User: The target is the ribosomal processing cysteine protease Prp from Tissierella.

Target sequence: MIKIKLFSDSLGNIKSYDIKGHANFAPFGEDIVCAAISVLSQTTLMGLVEVLQLQRNEIFYKIDEDTGYLNVELKNVKNERVLEKTQILLQTFKLGIESIRENYPGNVKIEYRRCDR

Starting minibinder: MSEINVSGLSKEEAVRLVKNLFPRLIDAARKLKENGDYEEAKKLMGIIAKYIKAFGEIAEAIFDDPEFRERFESFFQ

Modelled complex:
Amino acid sequence: MIKIKLFSDSLGNIKSYDIKGHANFAPFGEDIVCAAISVLSQTTLMGLVEVLQLQRNEIFYKIDEDTGYLNVELKNVKNERVLEKTQILLQTFKLGIESIRENYPGNVKIEYRRCDR
Amino acid sequence: MSEINVSGLSKEEAVRLVKNLFPRLIDAARKLKENGDYEEAKKLMGIIAKYIKAFGEIAEAIFDDPEFRERFESFFQ
Repeated sequence: MIKIKLFSDSLGNIKSYDIKGHANFAPFGEDIVCAAISVLSQTTLMGLVEVLQLQRNEIFYKIDEDTGYLNVELKNVKNERVLEKTQILLQTFKLGIESIRENYPGNVKIEYRRCDR
Repeated sequence: MSEINVSGLSKEEAVRLVKNLFPRLIDAARKLKENGDYEEAKKLMGIIAKYIKAFGEIAEAIFDDPEFRERFESFFQ
């Protein structure tokens, strides 16, 4: 079971995501659903960091390989055009994991949380 | 990125899962391109291609699909 949390503000902007459980499911090479989630999440993170070049004060992320945990959080993104580009990546991530959940509901759980501001 | 093993699913199921994944990522790159962010869009397409290749033998099935290949290549026109 892969557990994903999406944190959105009142405007619908995704500000953060957490992923848990892909390392605890089965050997990574034996679970294509886990691999697909990992590719979506890593492509999103690399898109934010290397493609959009968010600065250290604009993004935080934490990887805990022992627990199979990934957290990515936007911080202090004040430029509206930059924020819009982040949402292209983050909304695509959301649609991707929702599509995987629809086809593999026993493997993926998504929690939608509100974050103010 | 290590080669991804598809044990536990039929090859057809694995190909279907992955074929639905990458067009969504390409659409994200296209949205960046349409917004005038051409260099960002090209960088994202490069990352997408790298991840497709990491799926090993499934990657060949994805790249051999004429519909997928046309969508991927038309991005660069």

Reply: All structures here, and all judgments of whether binding rises, falls or holds, are computed rather than measured.

User: After Y51Q, how well does this binder bind?

Reply: Better than before, by prediction. In binder helix 2, Tyr51 lies against target Val39 and Thr43 and hydrogen-bonds to Gln42. Gln51 keeps the Val39 contact and bonds to Thr43 instead. A slimmer, flexible polar side chain may fit here more easily. This becomes the running best.

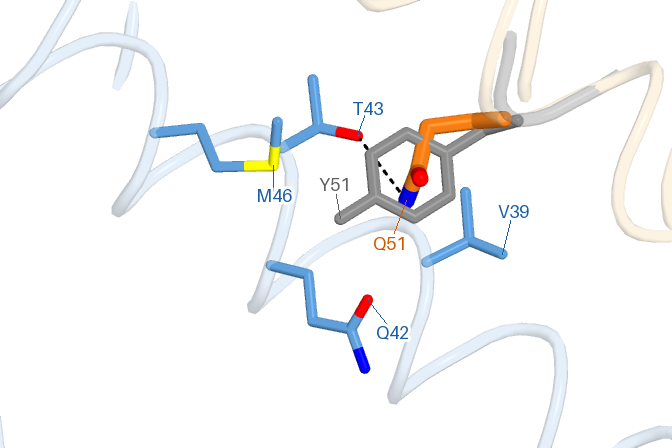
Y51Q near target Val39, Gln42, Thr43 and Met46, with the old side chain gray, the new one orange and target residues blue. Throughout, dashed lines are the polar contacts of just the one model drawn; the text goes by what most predictions agree on, which may be fewer bonds.

User: Is my colleague right that S7V+Q51T binds more poorly than the running best?

Reply: Yes, the prediction is far worse, with no reliable placement on the target. Binder loop residue Ser7 only grazes target Glu30, while Gln51 reaches Val39 and Thr43. Threonine may be too short, or valine may constrain the loop, but the swaps cannot be separated. Both are dropped.

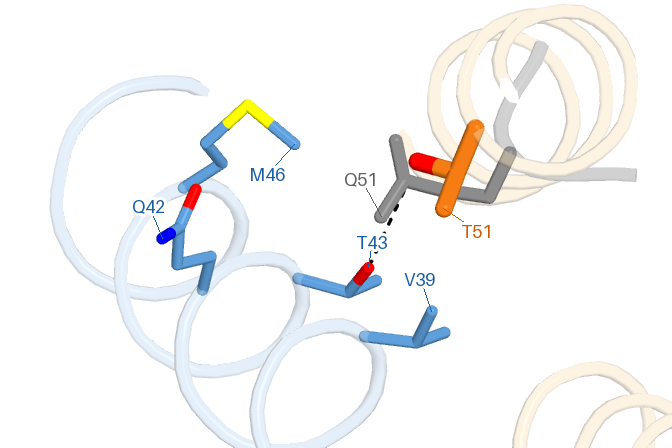
Q51T near target Val39, Gln42, Thr43 and Met46.

User: Sort V6Y+S7G into one of three bins: stronger, weaker or no change.

Reply: Stronger, as modelled. Binder position 6 still only brushes target Ile32, and position 7 skims Asp31 instead of Glu30. Their neighbors gain more: binder Ile4 meets target Phe28, and binder Asn5 meets Asp31 and forms a backbone hydrogen bond with Ile32. Glycine's flexibility may let the loop settle, though either swap could be responsible. Both join the running best.

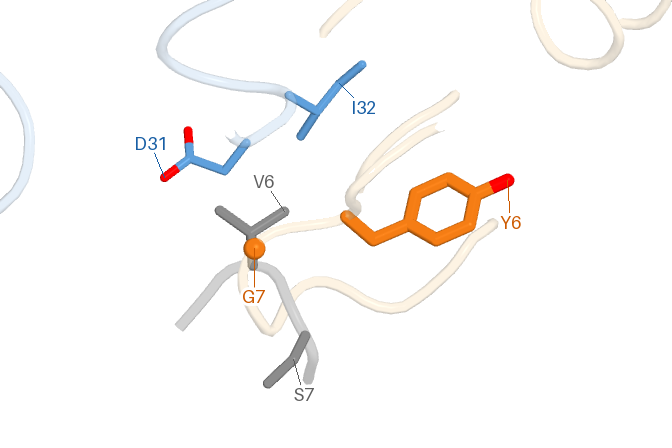
S7G+V6Y near target Asp31 and Ile32, with the old binder laid onto the new pose.

User: Does K31R+L32F+D37N compromise binding relative to the running best?

Reply: Yes, heavily, in the prediction. In binder helix 1, Arg31 keeps target Ile88 and adds a hydrogen bond to Thr92, while Phe32 extends beyond Lys85 to Leu52, Ile88 and Leu89. In the following loop, Asn37 loses aspartate's salt bridges to target Arg81 and Lys85, and binder Asn35 loses its backbone bond to Arg81. The bulky ring may force this end out of position, but no swap is isolated. None is kept.

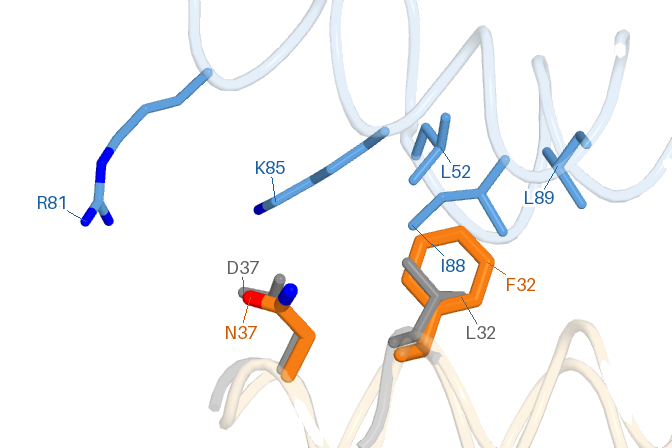
L32F+D37N near target Leu52, Arg81, Lys85, Ile88 and Leu89.

User: What happens to binding if we go with L21I+R24K+F63M?

Reply: It is predicted to improve. In binder helix 1, Ile21 retains leucine's contacts with target Ala36, Val39 and Leu40 and adds Ile100. Lys24 rests against target Leu95 as arginine does, and position 63 stays off the interface. Binder Asn20 also gains a hydrogen bond to target Ser99. Isoleucine's branching may fill this hydrophobic patch better, though credit belongs to the set, which joins the running best.

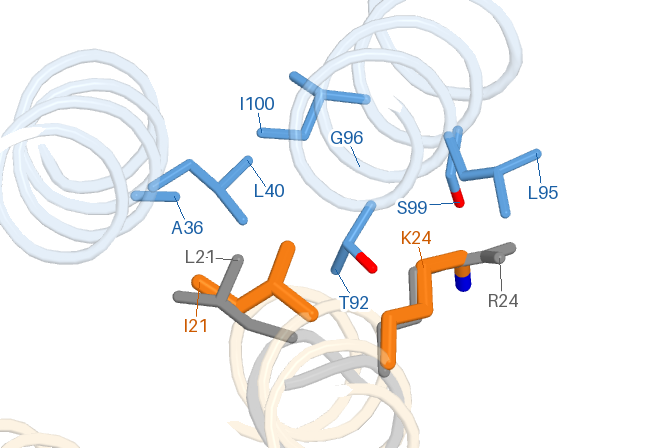
L21I+R24K near target Ala36, Leu40, Thr92, Leu95, Gly96, Ser99 and Ile100.

User: After S2M+E3N, how well does the binder bind?

Reply: About as well as before, by prediction. Neither original residue, at the binder's N-terminus, holds the target steadily. Met2 now reaches target Phe28 while Asn3 stays free, but a contact from a presumably mobile tail seems to add little. The running best stands.

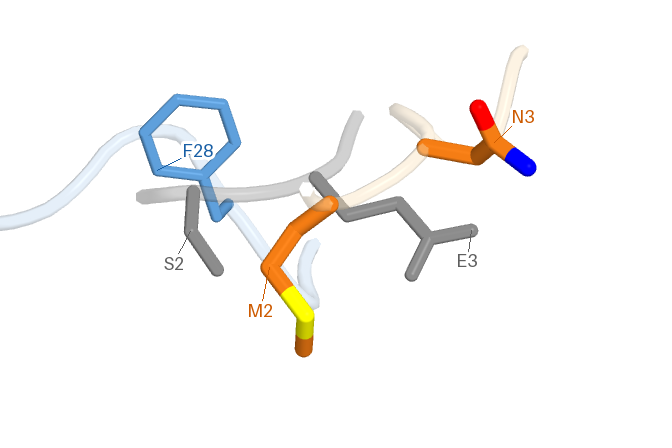
S2M+E3N near target Phe28, with the old binder laid onto the new pose.

User: My colleague thinks D37E binds more poorly than the running best. Is that true?

Reply: No, predicted binding is comparable. Like aspartate, binder Glu37 forms salt bridges with target Arg81 and Lys85, whose flexible side chains can presumably accommodate its extra length. The swap is not kept.

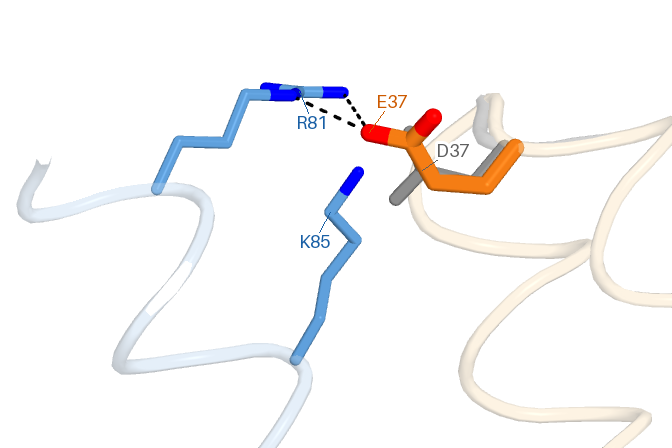
D37E near target Arg81 and Lys85.

User: Which bin does F22V+Q51H go in: stronger, weaker or no change?

Reply: Weaker, as computed. Binder His51 touches target Gln42 and Thr43 as well as Val39, and hydrogen-bonds to Thr43. But shrinking Phe22 in binder helix 1 removes its contact with Val39, which binder Ile21 also loses. Thinner hydrophobic cover there is a plausible cause, though histidine may contribute. Both swaps are dropped.

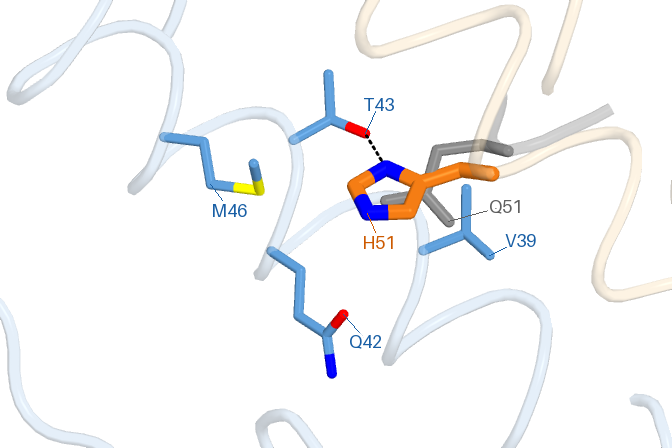
Q51H near target Val39, Gln42, Thr43 and Met46.

User: Does S2M+N20D+E70K compromise binding?

Reply: No, it is expected to match the running best, which stays. Binder Asp20 preserves asparagine's hydrogen bond to target Ser99, as suits a similarly sized acceptor. Binder positions 2 and 70 have no lasting target contact before or after.

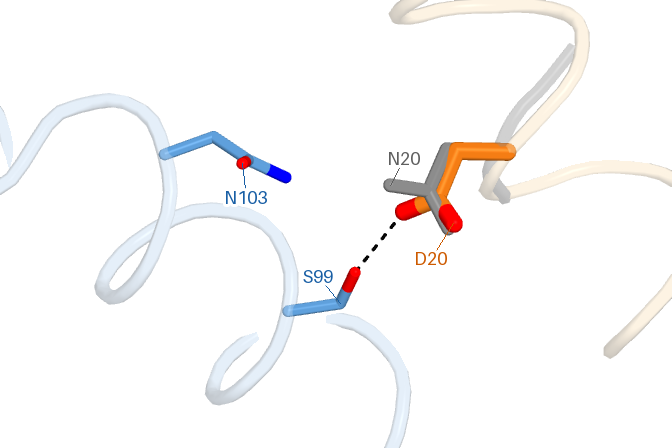
N20D near target Ser99 and Asn103.

User: What happens if we go with N5D+N20F?

Reply: Predicted binding gets much weaker. Binder Asn5 touches target Glu30 and bonds to the Ile32 backbone, whereas Asp5 merely grazes Ile32. Binder Phe20 gives up the Ser99 hydrogen bond and leans on target Asn103. The new negative charge may be repelled by target Glu30 and Asp31, and the ring may suit a polar site poorly. Either could explain the drop, and neither is kept.

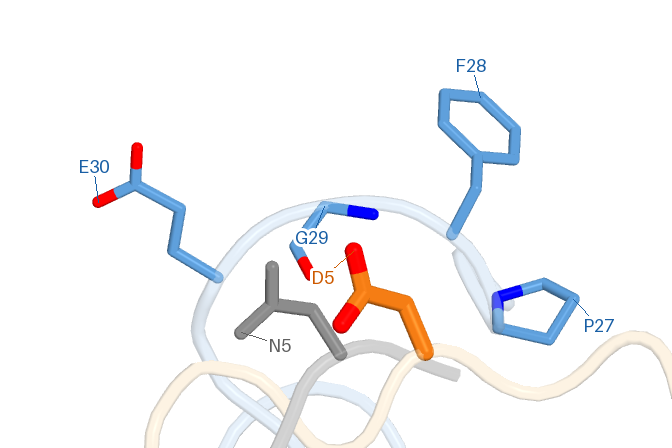
N5D near target Pro27, Phe28, Gly29 and Glu30.

User: How well does the binder bind after S2M+E3N+D64K?

Reply: Much as before, by prediction. The previously unengaged binder tail now touches target Phe28 through Met2 and brushes Gly29 through Asn3, while position 64 in helix 3 remains out of contact. These peripheral additions again seem unimportant, and the running best stands.

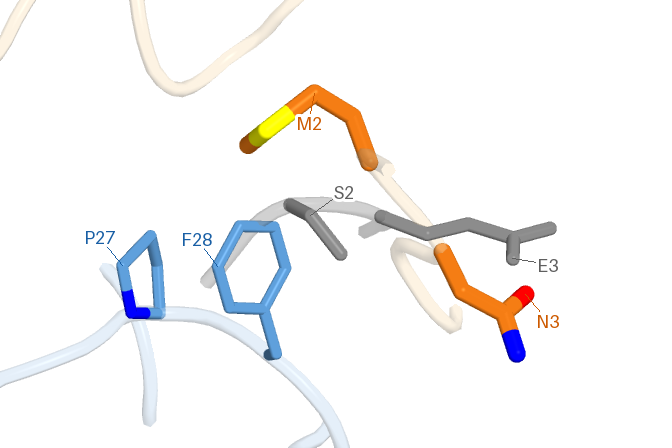
S2M+E3N near target Pro27 and Phe28.

User: Is it true, as my colleague thinks, that L17Y binds more poorly than the running best?

Reply: Yes, far more poorly in the prediction. Leu17 in binder helix 1 nestles among target Ile32, Val33, Ala36, Ile100 and Tyr104. Tyr17 reaches only Asn103 and Tyr104, and the hydrogen bonds from binder Asn5 and Asn20 disappear. Tyrosine is probably too large for this hydrophobic pocket and disturbs its neighbors. Leucine stays.

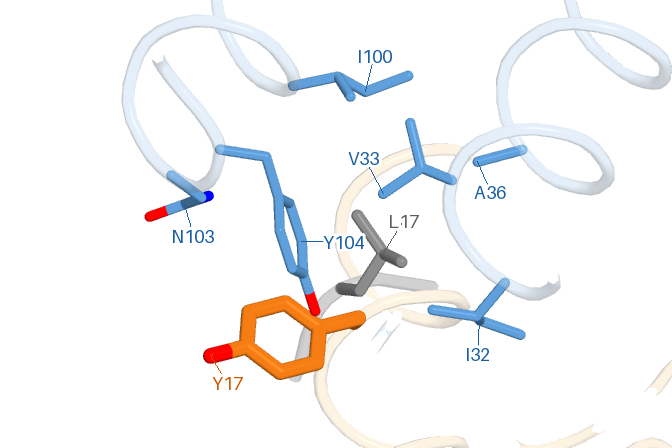
L17Y near target Ile32, Val33, Ala36, Ile100, Asn103 and Tyr104.

User: Sort D37Q+L44N+I47K: stronger, weaker or no change?

Reply: Much weaker, as computed, with no trustworthy bound arrangement. In the running best, binder helix 2 sets Leu44 against target Val51 and Leu89, and Ile47 against Met46. Putting polar and charged groups on that greasy surface is probably costly. Position 37 also loses its charge, so the cause is not isolated. All are dropped.

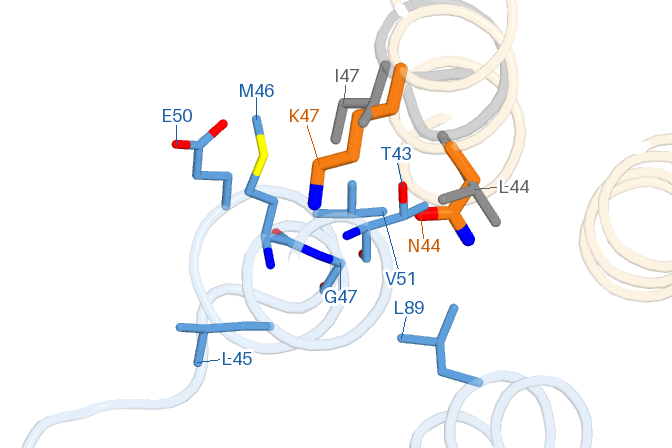
I47K+L44N near target Thr43, Met46, Val51 and Leu89, with the variant laid onto the earlier design's pose.

User: Does D37S compromise binding relative to the running best?

Reply: No, it is predicted to match it. Binder Ser37 gives up the salt bridges to target Arg81 and Lys85 and only skims Lys85. Those bridges appear dispensable, perhaps because water competes for them. This suggests that the other swaps drive the losses in the trials containing D37N and D37Q. The running best is unchanged.

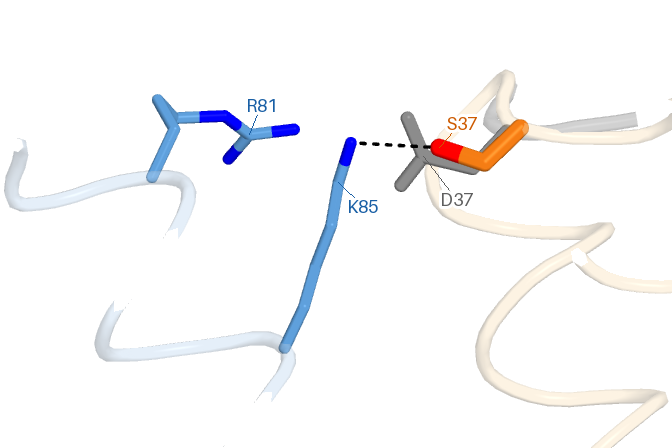
D37S near target Arg81 and Lys85.

User: What happens to binding with E13Q?

Reply: Little changes in the prediction. Glutamate and glutamine at this spot in binder helix 1 both just brush target Tyr104, so the charge seems to matter little. The swap is not kept.

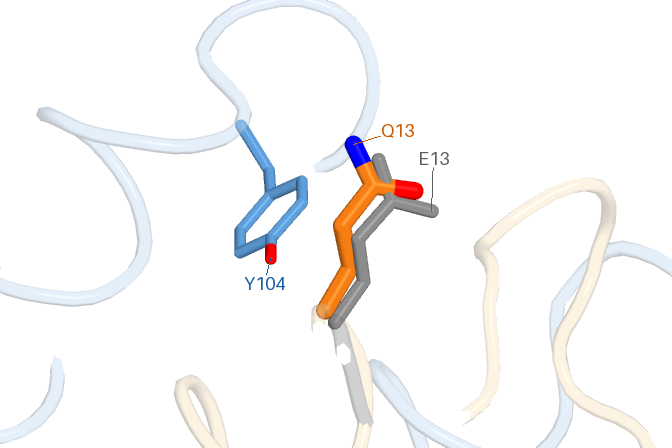
E13Q near target Tyr104.

User: After N20D+D37E, how well does it bind?

Reply: About as well as before, as modelled. Binder Asp20 still hydrogen-bonds to target Ser99, and binder Glu37 still pairs with target Arg81 and Lys85. Both swaps conserve the existing chemistry, and the running best stays.

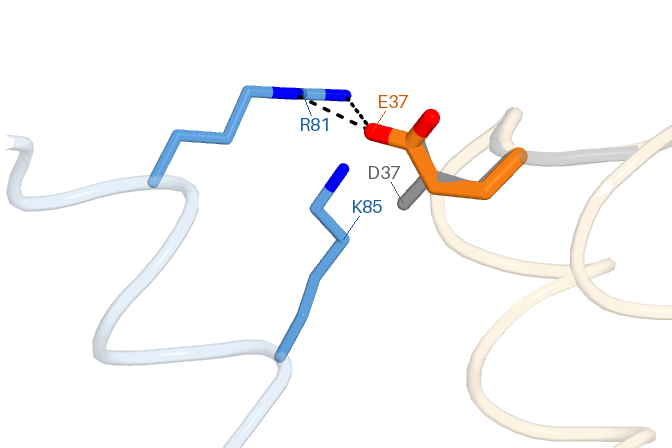
D37E near target Arg81 and Lys85.

User: My colleague expects R16K+A28S+K31E to bind more poorly than the running best. Is that so?

Reply: No, predicted binding is comparable. In binder helix 1, position 16 remains unengaged, and Ser28 sits against target Thr92 as alanine does. Glu31 keeps lysine's contact with target Ile88, suggesting that it relies on the side chain's carbon stem rather than its charge. None is carried forward.

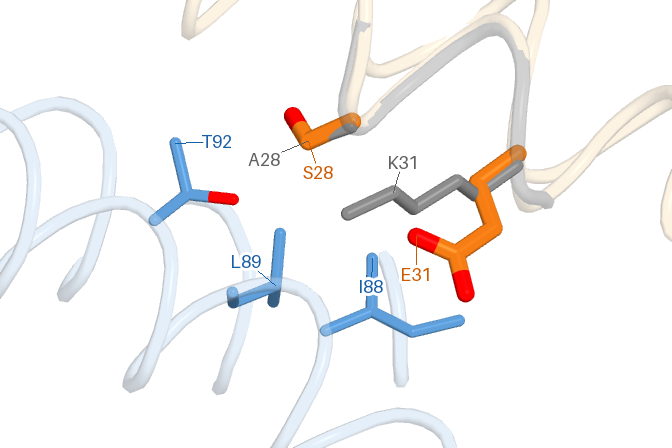
A28S+K31E near target Ile88, Leu89 and Thr92.

User: Which design is best overall?

Reply: The one carrying V6Y+S7G+L21I+R24K+Y51Q+F63M. It is predicted to bind far better than the start, with a confidently modelled interface.

Final sequence: MSEINYGGLSKEEAVRLVKNIFPKLIDAARKLKENGDYEEAKKLMGIIAKQIKAFGEIAEAIMDDPEFRERFESFFQ

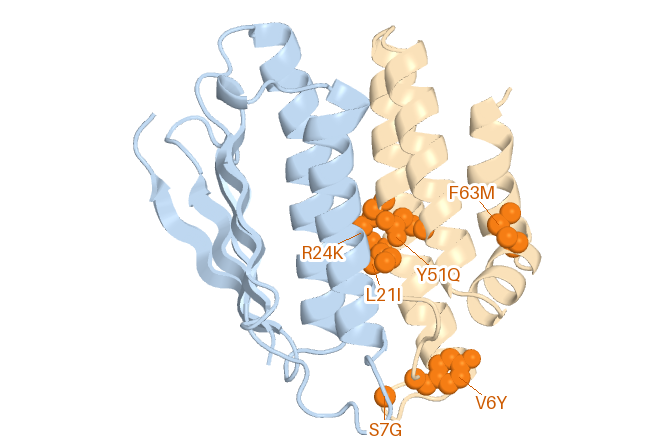
The final complex, with the target pale blue, the binder pale orange and side chains that differ from the start as orange spheres.

User: What does this target want from a binder?

Reply: The predictions favor a closely fitted hydrophobic face. Binder helix 1 supplies Leu17 for the pocket around target Val33, Ala36 and Ile100, with Ile21, Phe22 and Leu25 covering the Val39 and Leu40 region, and Leu32 against Ile88. Helix 2 adds nonpolar Leu44 and Ile47 over target Val51, Leu89 and Met46. Gln51 is preferred to tyrosine, although its early hydrogen bond to target Thr43 does not persist in the final model.

At the edges, they favor a small hydrogen-bonding residue at binder position 20 for target Ser99, and a loop with Asn5, Tyr6 and Gly7 whose backbone bonds to target Ile32. Binder positions 2, 3, 13, 31 and 37 tolerate change, and the salt bridges from 37 appear optional.

The clearest thing to avoid is tyrosine at binder position 17. On the evidence of combined swaps only, the predictions also disfavor aromatic rings at 20 and 32, an acid at 5, valine at 7 with threonine at 51, a smaller side chain at 22, and polar residues at 44 and 47.